Designing a nanobody against a thioredoxin-dependent peroxiredoxin

The target, a thioredoxin-dependent peroxiredoxin from Verrucomicrobiota: MKLAIAFIASFFTFASAHARTADEVSPLLIGQSVPKVDVSDESGTKQFLPSLLKGKHSVIVFYRGGWCPYCNTHLQELAEAESAFLELGYQIIAISPDSPEMLSSIEKDGELNYKLYSDSGLTATEAFGIDFNLSKATLLKYRGFGINLEKNSGGKNKDRLPVPAVFIVTPNNKIAFSYVNPDYKARVPGNLLLAAAKAIKEAN

The starting nanobody, numbered sequentially along its chain: EVQLVESGGGLVQAGGSLRLFCAASGFPVSKYSMAWLRQAPGKRREWVALIWPGGPTEYADSVKDRFTISRDNAKNTVSLQMNSLKPEDTAIYFCARFGSVAQNLWGQGTQVTVSS

This is the structural model for those sequences.
């Protein structure tokens, strides 16, 4: 009686986990639902993102953080234009990897009427498909600029950022518009965003 | 009082040069990101140049190799050297300080007009 032991050689391929670059993001598509993820308010209280958006037309802005001059300019421009979006029945919310602590300083001193939310672990950023890794060289340059992503996120993020992005979401938590640009210096033009918001309302 | 005051704007022929200055008071320019932005009539405000607290610089593609941002910590000024000027460089140029969004500070702007 000969027992034939078949050795199945399982190939453990070491899939090199290539760092995703900003050009390699795969954002959610128009028609897809808002992911079931939490963000945190400035007090550190978790907020369920679908609940924040339910029953409302929403503009969702993902930005790199309060340390980013390009982001700060865009947030300020949105604050100046906010009344036009409110007249159309939209809310604006902005999401970044900054810790809740970082947000509270901005909201106390800023002229922003819309809410900032913390995604310090990039859970919402990942679920929207817009997260990417910074190179070691870029991280070193940022430390020379005085930028510490790990500190700014309360220890939850070392080396990732969102690609700057804007989504429009309908009251049924469906994505109706997106602008996702790997060039972190570029932002959706305000007139384009407002026209998109208007057209979405008109389409019922 | 914390403020930024731009100077050095004016009318210049295409191909000419101008140097803009930004005098800061109430804070040290060495500790902030400082920038020049510009706005042409009927257009959105656009980035021109940025200098980080550590000294590295960034430029818009349209001005790269023609414009140079620099900082003088002793005089507490930021400047923009503009060479090979083109009519499309015509705009109001703003000096800006960046910190958190609440700490953004803008100058009043200085007009640059480039005639063809």
């Amino acid at each position: 009686m000969k027992l034939a032991i078949a050795f199945i050689a399982s190939f453990f391929t070491f899939a090199s986990a290539h760092a995703r670059t900003a050009d390699e993001v795969s954002p959610l598509l128009i028609g897809q639902s808002v992911p079931k993820v939490d963000v945190s308010d400035e007090s550190g209280t978790k907020q369920f993102l679908p609940s924040l958006l339910k029953g409302k037309h929403s503009v969702i802005v993902f930005y790199r953080g309060g340390w980013c001059p390009y982001c700060n300019t865009h947030l300020q421009e949105l604050a100046e234009a906010e009344s036009a979006f409110l007249e159309l029945g939209y809310q604006i919310i902005a999401i970044s990897p900054d810790s809740p602590e970082m947000l509270s300083s901005i909201e106390k001193d800023g002229e922003l009427n819309y809410k900032l939310y913390s995604d310090s672990g990039l859970t919402a950023t990942e679920a929207f498909g817009i997260d990417f890794n910074l190179s070691k060289a870029t991280l070193l340059k940022y430390r020379g600029f005085g930028i510490n992503l790990e500190k700014n996120s309360g220890g939850k993020n070392k080396d990732r950022l969102p690609v700057p992005a804007v989504f429009i979401v309908t009251p049924n938590n469906k994505i109706a518009f997106s602008y996702v640009n790997p060039d972190y210096k570029a932002r959706v033009p305000g007139n384009l965003l407002l026209a998109a918001a208007k057209a979405i309302k008109e389409a019922n | 009082e914390v403020q930024l005051v731009e100077s050095g704007g004016g009318l210049v022929q295409a191909g000419g040069s101008l140097r803009l200055f930004c005098a800061a008071s109430g804070f040290p320019v060495s500790k902030y990101s400082m920038a020049w932005l510009r706005q042409a009539p009927g257009k959105r405000r656009e980035w021109v140049a940025l200098i980080w607290p550590g000294g590295p610089t960034e430029y818009a593609d349209s001005v790269k190799d023609r414009f140079t941002i620099s900082r003088d910590n002793a005089k507490n000024t930021v400047s923009l050297q503009m060479n090979s000027l083109k009519p499309e460089d015509t705009a109001i140029y703003f000096c800006a300080r960046f910190g958190s969004v609440a700490q953004n500070l803008w100058g009043q702007g200085t007009q640059v007009t480039v005639s063809s």

All structures and effects on binding come from a structure prediction model's assessment of the interface, not from measurement.

What does Lys31Glu + Ser100Gly, in the binder's CDR1 and CDR3, do to the starting design?

Result: Predicted stability is essentially unchanged, and the starting design stays. Position 31 has no steady target contact with either charge. Ser100 only grazes target Gly66, Asn72 and Ile106, whereas Gly100 hydrogen-bonds to Asn72 through its backbone. Binder Gly99 loses its own bond to Asn72, so the gain may amount to a trade.

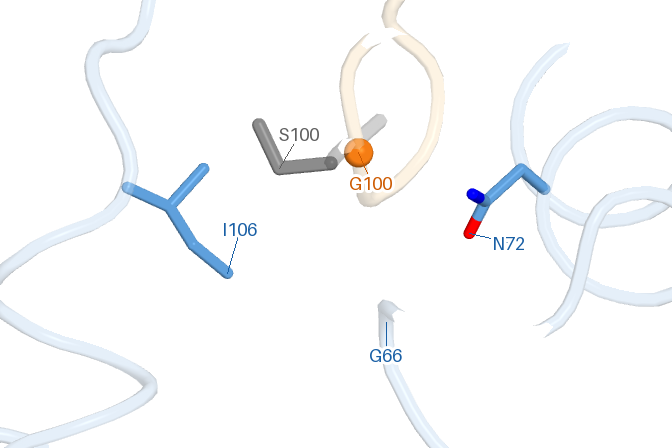
Ser100Gly near target Gly66, Asn72 and Ile106, with the old side chain gray, the new one orange and target residues blue. The close-ups each come from a single predicted structure, whose polar contacts are dashed; the text follows the consensus of the predictions, so the two can differ.

What about Leu50Phe + Ser100Asp, in CDR2 and CDR3?

Result: The pair is predicted to destabilize the complex severely. No reliable pose emerges. Leu50 had rested against target Pro69 and Tyr70, where a ring may be too bulky, and Asp100 could bring charge into a confined spot. Either could be responsible.

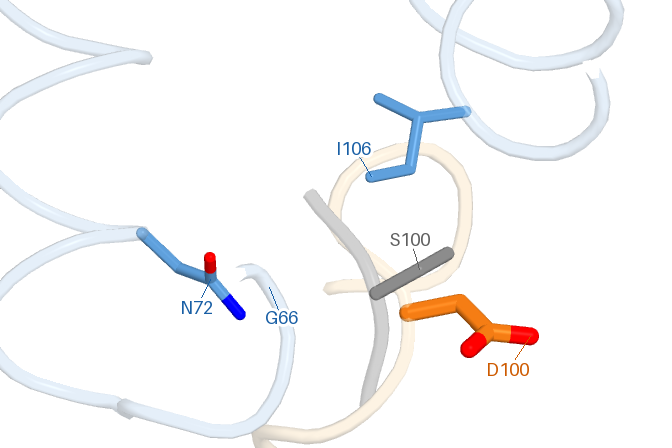
Ser100Asp, overlaid on the earlier pose, with target Gly66, Asn72 and Ile106.

How does Tyr59Phe + Ala102Pro, again in CDR2 and CDR3, fare?

Result: Strong destabilization is predicted, and the binder cannot be placed with confidence. Tyr59 had only brushed target Lys185, while Ala102 lay against target Asp109. Proline removes a backbone NH and restricts the loop, which makes it a plausible but unproven cause.

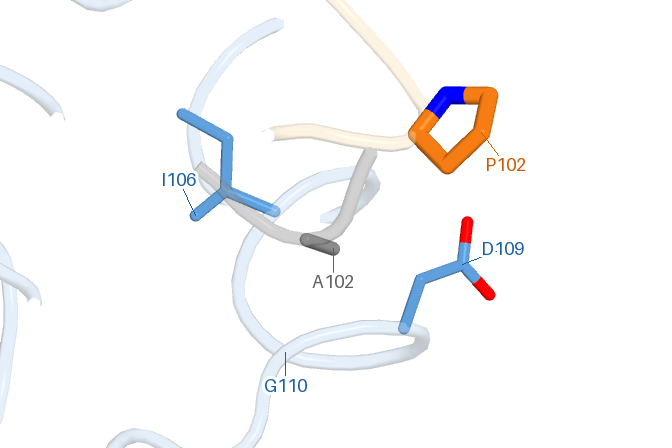
Ala102Pro, overlaid on the earlier pose, with target Ile106, Asp109 and Gly110.

What follows from Glu58Val in CDR2 + Gly99Gln in CDR3?

Result: This variant is predicted to destabilize the complex. Valine cannot make the hydrogen bonds from Glu58 to target Tyr70 and Tyr184, and Gln99 loses the backbone bond to target Asn72. The pose shifts, and binder Leu50 and Trp52 leave target Pro69. New salt bridges elsewhere apparently fail to compensate.

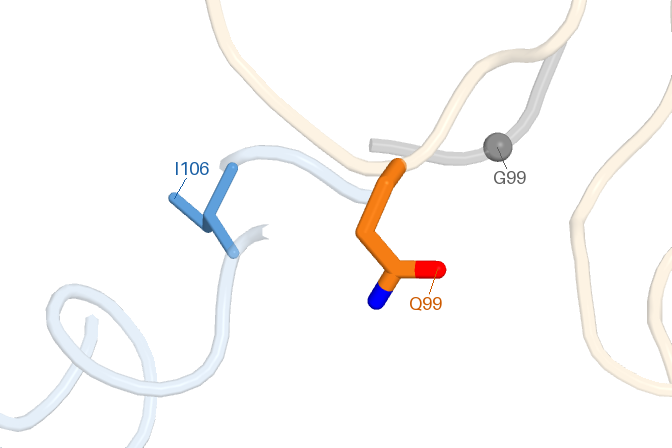
Gly99Gln with target Ile106.

Does Ser100Tyr + Asn104Asp, both in CDR3, help or hurt?

Result: The complex is predicted to be greatly destabilized, with no dependable pose. Tyrosine may not fit where serine sat beside target Gly66, Asn72 and Ile106. Asp104 replaces an amide that hydrogen-bonded to target Gln76 with a charged group that cannot donate such a bond.

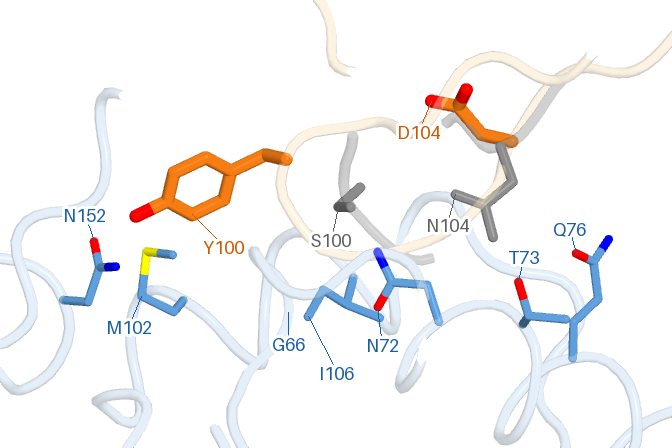
Ser100Tyr + Asn104Asp, overlaid on the earlier pose, with target residues including Gly66, Asn72, Gln76 and Ile106.

What happens with Gly54Pro + Pro56Leu in CDR2 + Gly99Leu in CDR3?

Result: The prediction is a destabilized complex. Pro54 gains contact with target Phe145, and Leu56 keeps the contact proline had there. However, Leu99 loses the backbone bond to target Asn72, and binder Asn104 loses its bond to target Gln76. The cost may lie in a disturbed CDR3.

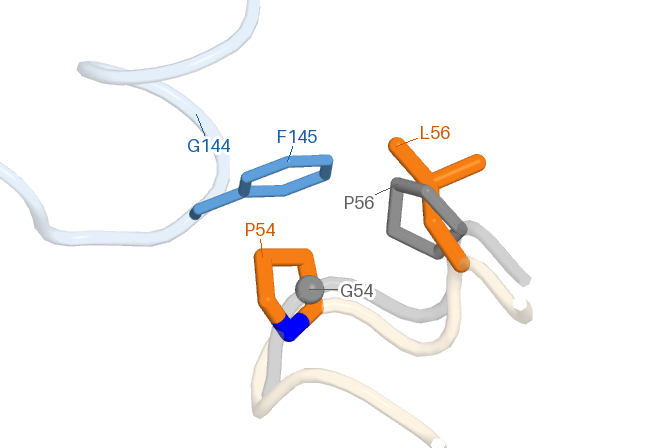
Gly54Pro + Pro56Leu with target Gly144 and Phe145.

What does Ser100Gly + Asn104Val do in CDR3?

Result: It is predicted to stabilize the complex greatly and becomes the best design so far. Gly100 again takes over the backbone bond to target Asn72. Where Asn104 offered a hydrogen bond to target Gln76, Val104 packs against Asn72 and Gln76 and bonds to Gln76 through its backbone. Binder Val101 and Ala102 gain hydrophobic contacts, including target Leu116 and Leu75 respectively. Since Gly100 brought no gain alongside Lys31Glu, valine or the combination probably matters.

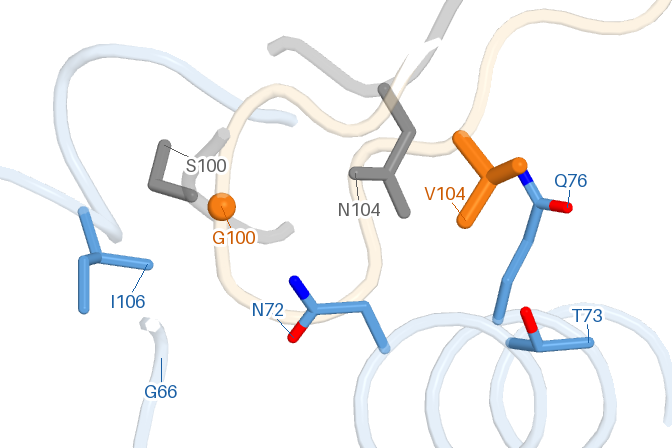
Ser100Gly + Asn104Val with target Gly66, Asn72, Thr73, Gln76 and Ile106.

On that design, what is the effect of Gly99His + Gln103Asn in CDR3?

Result: Further stabilization is predicted, and both substitutions are carried forward. Gly99 no longer had a steady contact, whereas His99 lies against target Glu107 and hydrogen-bonds to it. Asn103, like glutamine, touches the target only lightly. The backbone of binder Val101 now pairs with that of target Glu107 and Asp109, which may secure the loop.

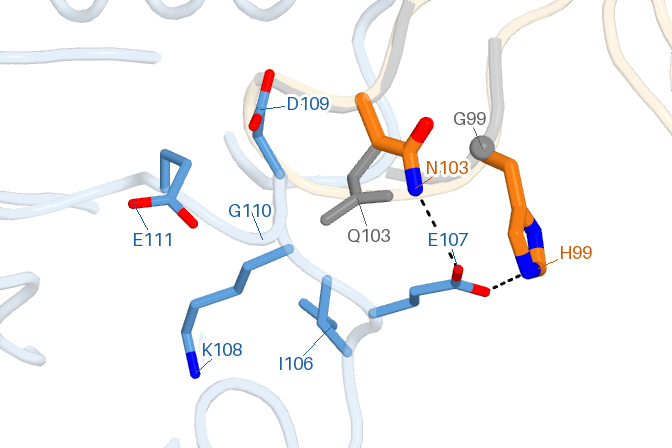
Gly99His + Gln103Asn beside the target loop from Ile106 to Glu111.

What if Gly100Ser + Val104Asn restores those starting CDR3 residues?

Result: The reversal is predicted to destabilize the complex sharply. Ser100 keeps the backbone bond to target Asn72 and adds contact with target Ile106, while Asn104 trades valine's packing for hydrogen bonds to Asn72 and Gln76. Binder His99 loses target Glu107, suggesting that even a small side chain at 100 may displace its neighbor.

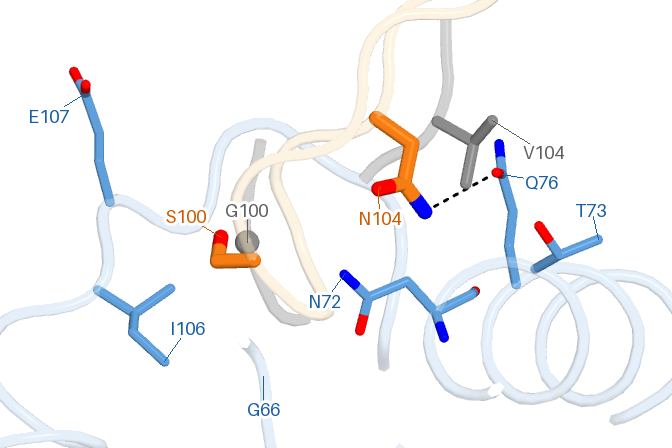
Gly100Ser + Val104Asn with target residues including Asn72, Gln76, Ile106 and Glu107.

And Gly54Phe in CDR2 + Val104Asn, leaving Gly100 in place?

Result: Destabilization is predicted, though less than for the double reversal. Position 54 has no steady target contact before or after. Asn104 retains packing on target Asn72 and Gln76 and adds hydrogen bonds, so the contacts do not explain the loss. Both variants are consistent with a preference for valine, although neither isolates it.

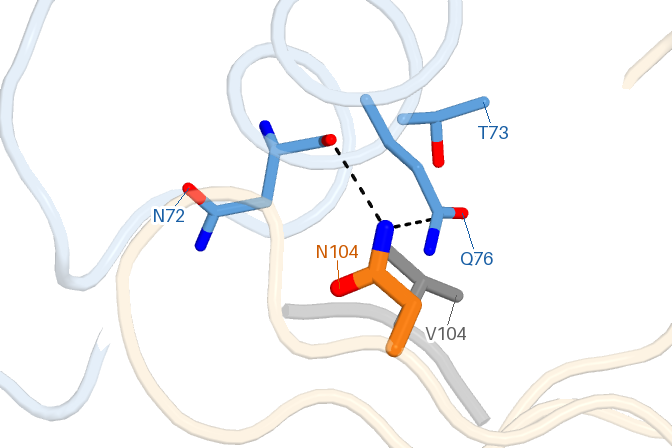
Val104Asn with target Asn72, Thr73 and Gln76.

How does the complex respond to Lys31Glu + Tyr32Phe in CDR1 + Tyr59Leu in CDR2?

Result: These substitutions are predicted to stabilize it, giving a new best design so far. Positions 31 and 32 make no steady target contact in either form, and Leu59 loses the backbone bond from Tyr59 to target Lys185. Binder Asn103 settles against target Asp109, but His99 loses its hydrogen bond to target Glu107. The contacts leave the gain unexplained.

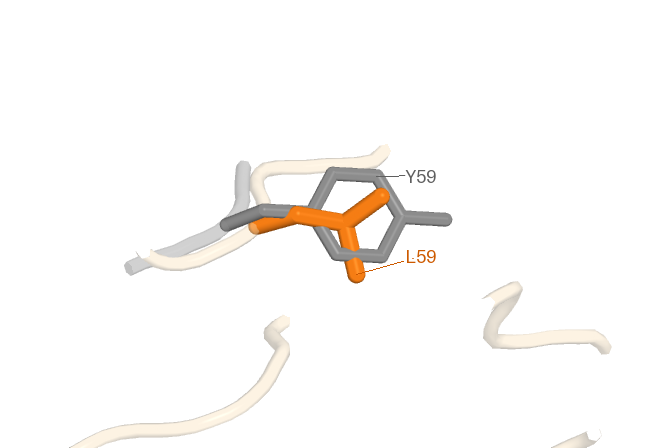
Tyr59Leu, with no target residue close enough to be drawn.

What comes of Trp52Tyr in CDR2 + Phe98Ile in CDR3?

Result: The smaller residues are predicted to destabilize the complex. Trp52 spans target Trp67, Pro69, Phe145 and Ile147, while tyrosine reaches only Pro69 and Phe145. Ile98 keeps phenylalanine's contacts with target Pro69 and Thr73. Poorer coverage of the hydrophobic patch is a likely cause, though CDR3 also loses contacts farther along.

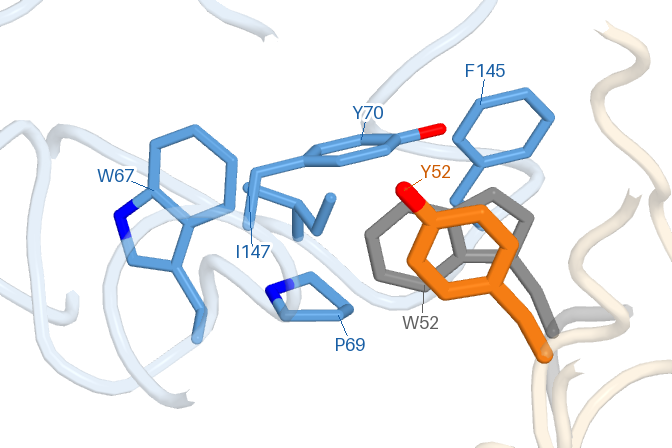
Trp52Tyr with target Trp67, Pro69, Tyr70, Phe145 and Ile147.

What about Phe98Tyr + Asn103Pro in CDR3?

Result: A large destabilization is predicted. Tyr98 stays on target Pro69 but exchanges packing on Thr73 for a hydrogen bond. Position 103 moves from target Asp109 to Gly110 and Glu111, and binder His99 and Val101 lose their hold on target Glu107. Proline may be bending the loop away, though the added hydroxyl could contribute.

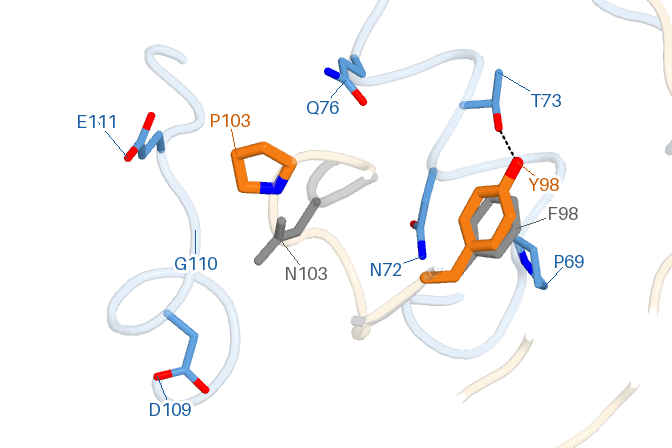
Phe98Tyr + Asn103Pro with target residues including Pro69, Thr73, Asp109, Gly110 and Glu111.

What does Ser33Asp in CDR1 + Val101Pro in CDR3 do?

Result: It is expected to destabilize the complex. Pro101 keeps valine's contacts with target Ile106 and Leu116 but loses the backbone pairing with Glu107 and Asp109, as fits a residue without an NH. Asp33 barely reaches target Trp67 and Pro69, and it places a charge where serine bordered this nonpolar surface.

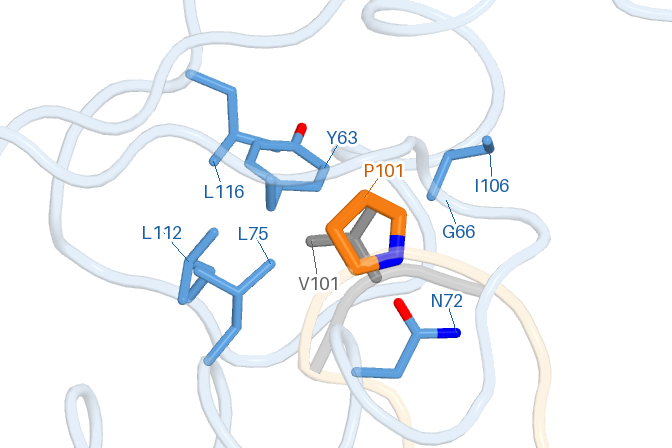
Val101Pro with target residues including Gly66, Ile106, Leu112 and Leu116.

How does Pro53Phe in CDR2 + Asn103Lys in CDR3 fare?

Result: The pair is predicted to destabilize the complex. Lys103 adds a salt bridge to target Asp109 and contact with Lys108, while Phe53 loses proline's light touch on target Phe145. Binder Trp47 and Phe98 leave target Thr73, and His99 leaves Glu107. An exposed salt bridge may be worth less than this packing.

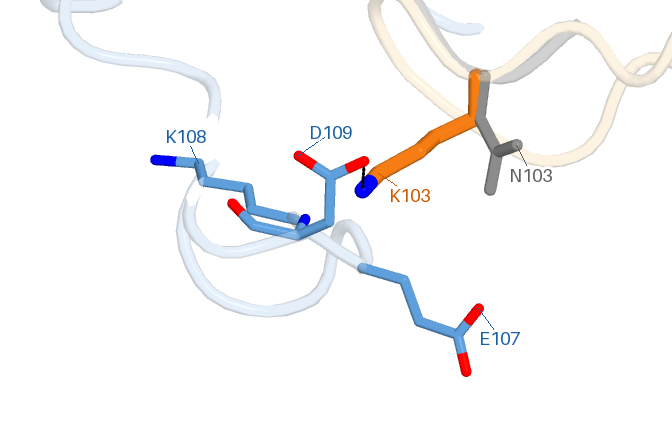
Asn103Lys with target Glu107, Lys108 and Asp109.

The best design overall carries Lys31Glu + Tyr32Phe + Tyr59Leu + Gly99His + Ser100Gly + Gln103Asn + Asn104Val. It has a confidently modelled interface and is predicted to form a far more stable complex than the starting design.

Its sequence: EVQLVESGGGLVQAGGSLRLFCAASGFPVSEFSMAWLRQAPGKRREWVALIWPGGPTELADSVKDRFTISRDNAKNTVSLQMNSLKPEDTAIYFCARFHGVANVLWGQGTQVTVSS

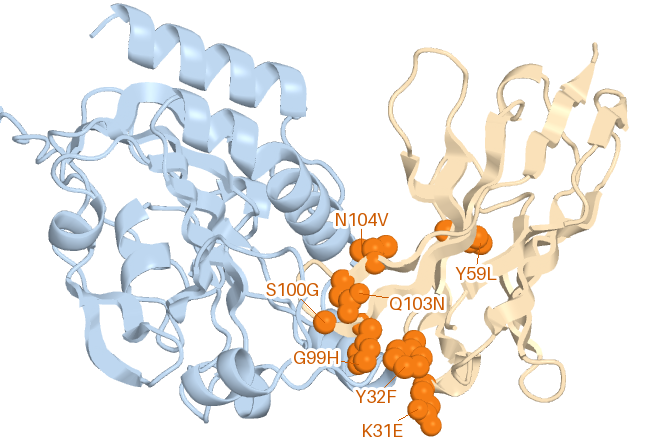
The final complex, with the target pale blue, the binder pale orange and side chains that differ from the start as orange spheres.

The predictions favor a binder that covers target Pro69 and the surrounding Trp67, Tyr70, Thr73, Phe145 and Ile147 with hydrophobic side chains, here Trp47, Leu50, Trp52, Pro56 and Phe98. Beside this patch, binder Glu58 accepts hydrogen bonds from target Tyr70 and Tyr184, and framework Arg44 and Trp106 bond to target Arg187 and Gln76 respectively.

In CDR3, they favor histidine at 99 against target Glu107, glycine at 100, and compact nonpolar residues at 101, 102 and 104. Val101 packs on target Ile106 and Leu116 while its backbone pairs with Glu107 and Asp109. Gly100, Ala102 and Val104 follow the target helix bearing Asn72 and Gln76, bonding through their backbones.

The predictions argue against proline at binder positions 101 to 103, bulk or charge at 100, a smaller ring at 52, and loss of the acid at 58. These lessons are inferred from substitutions made in combination, but they suggest that an added hydrogen bond or salt bridge is a poor trade for close packing and a well-seated CDR3 backbone.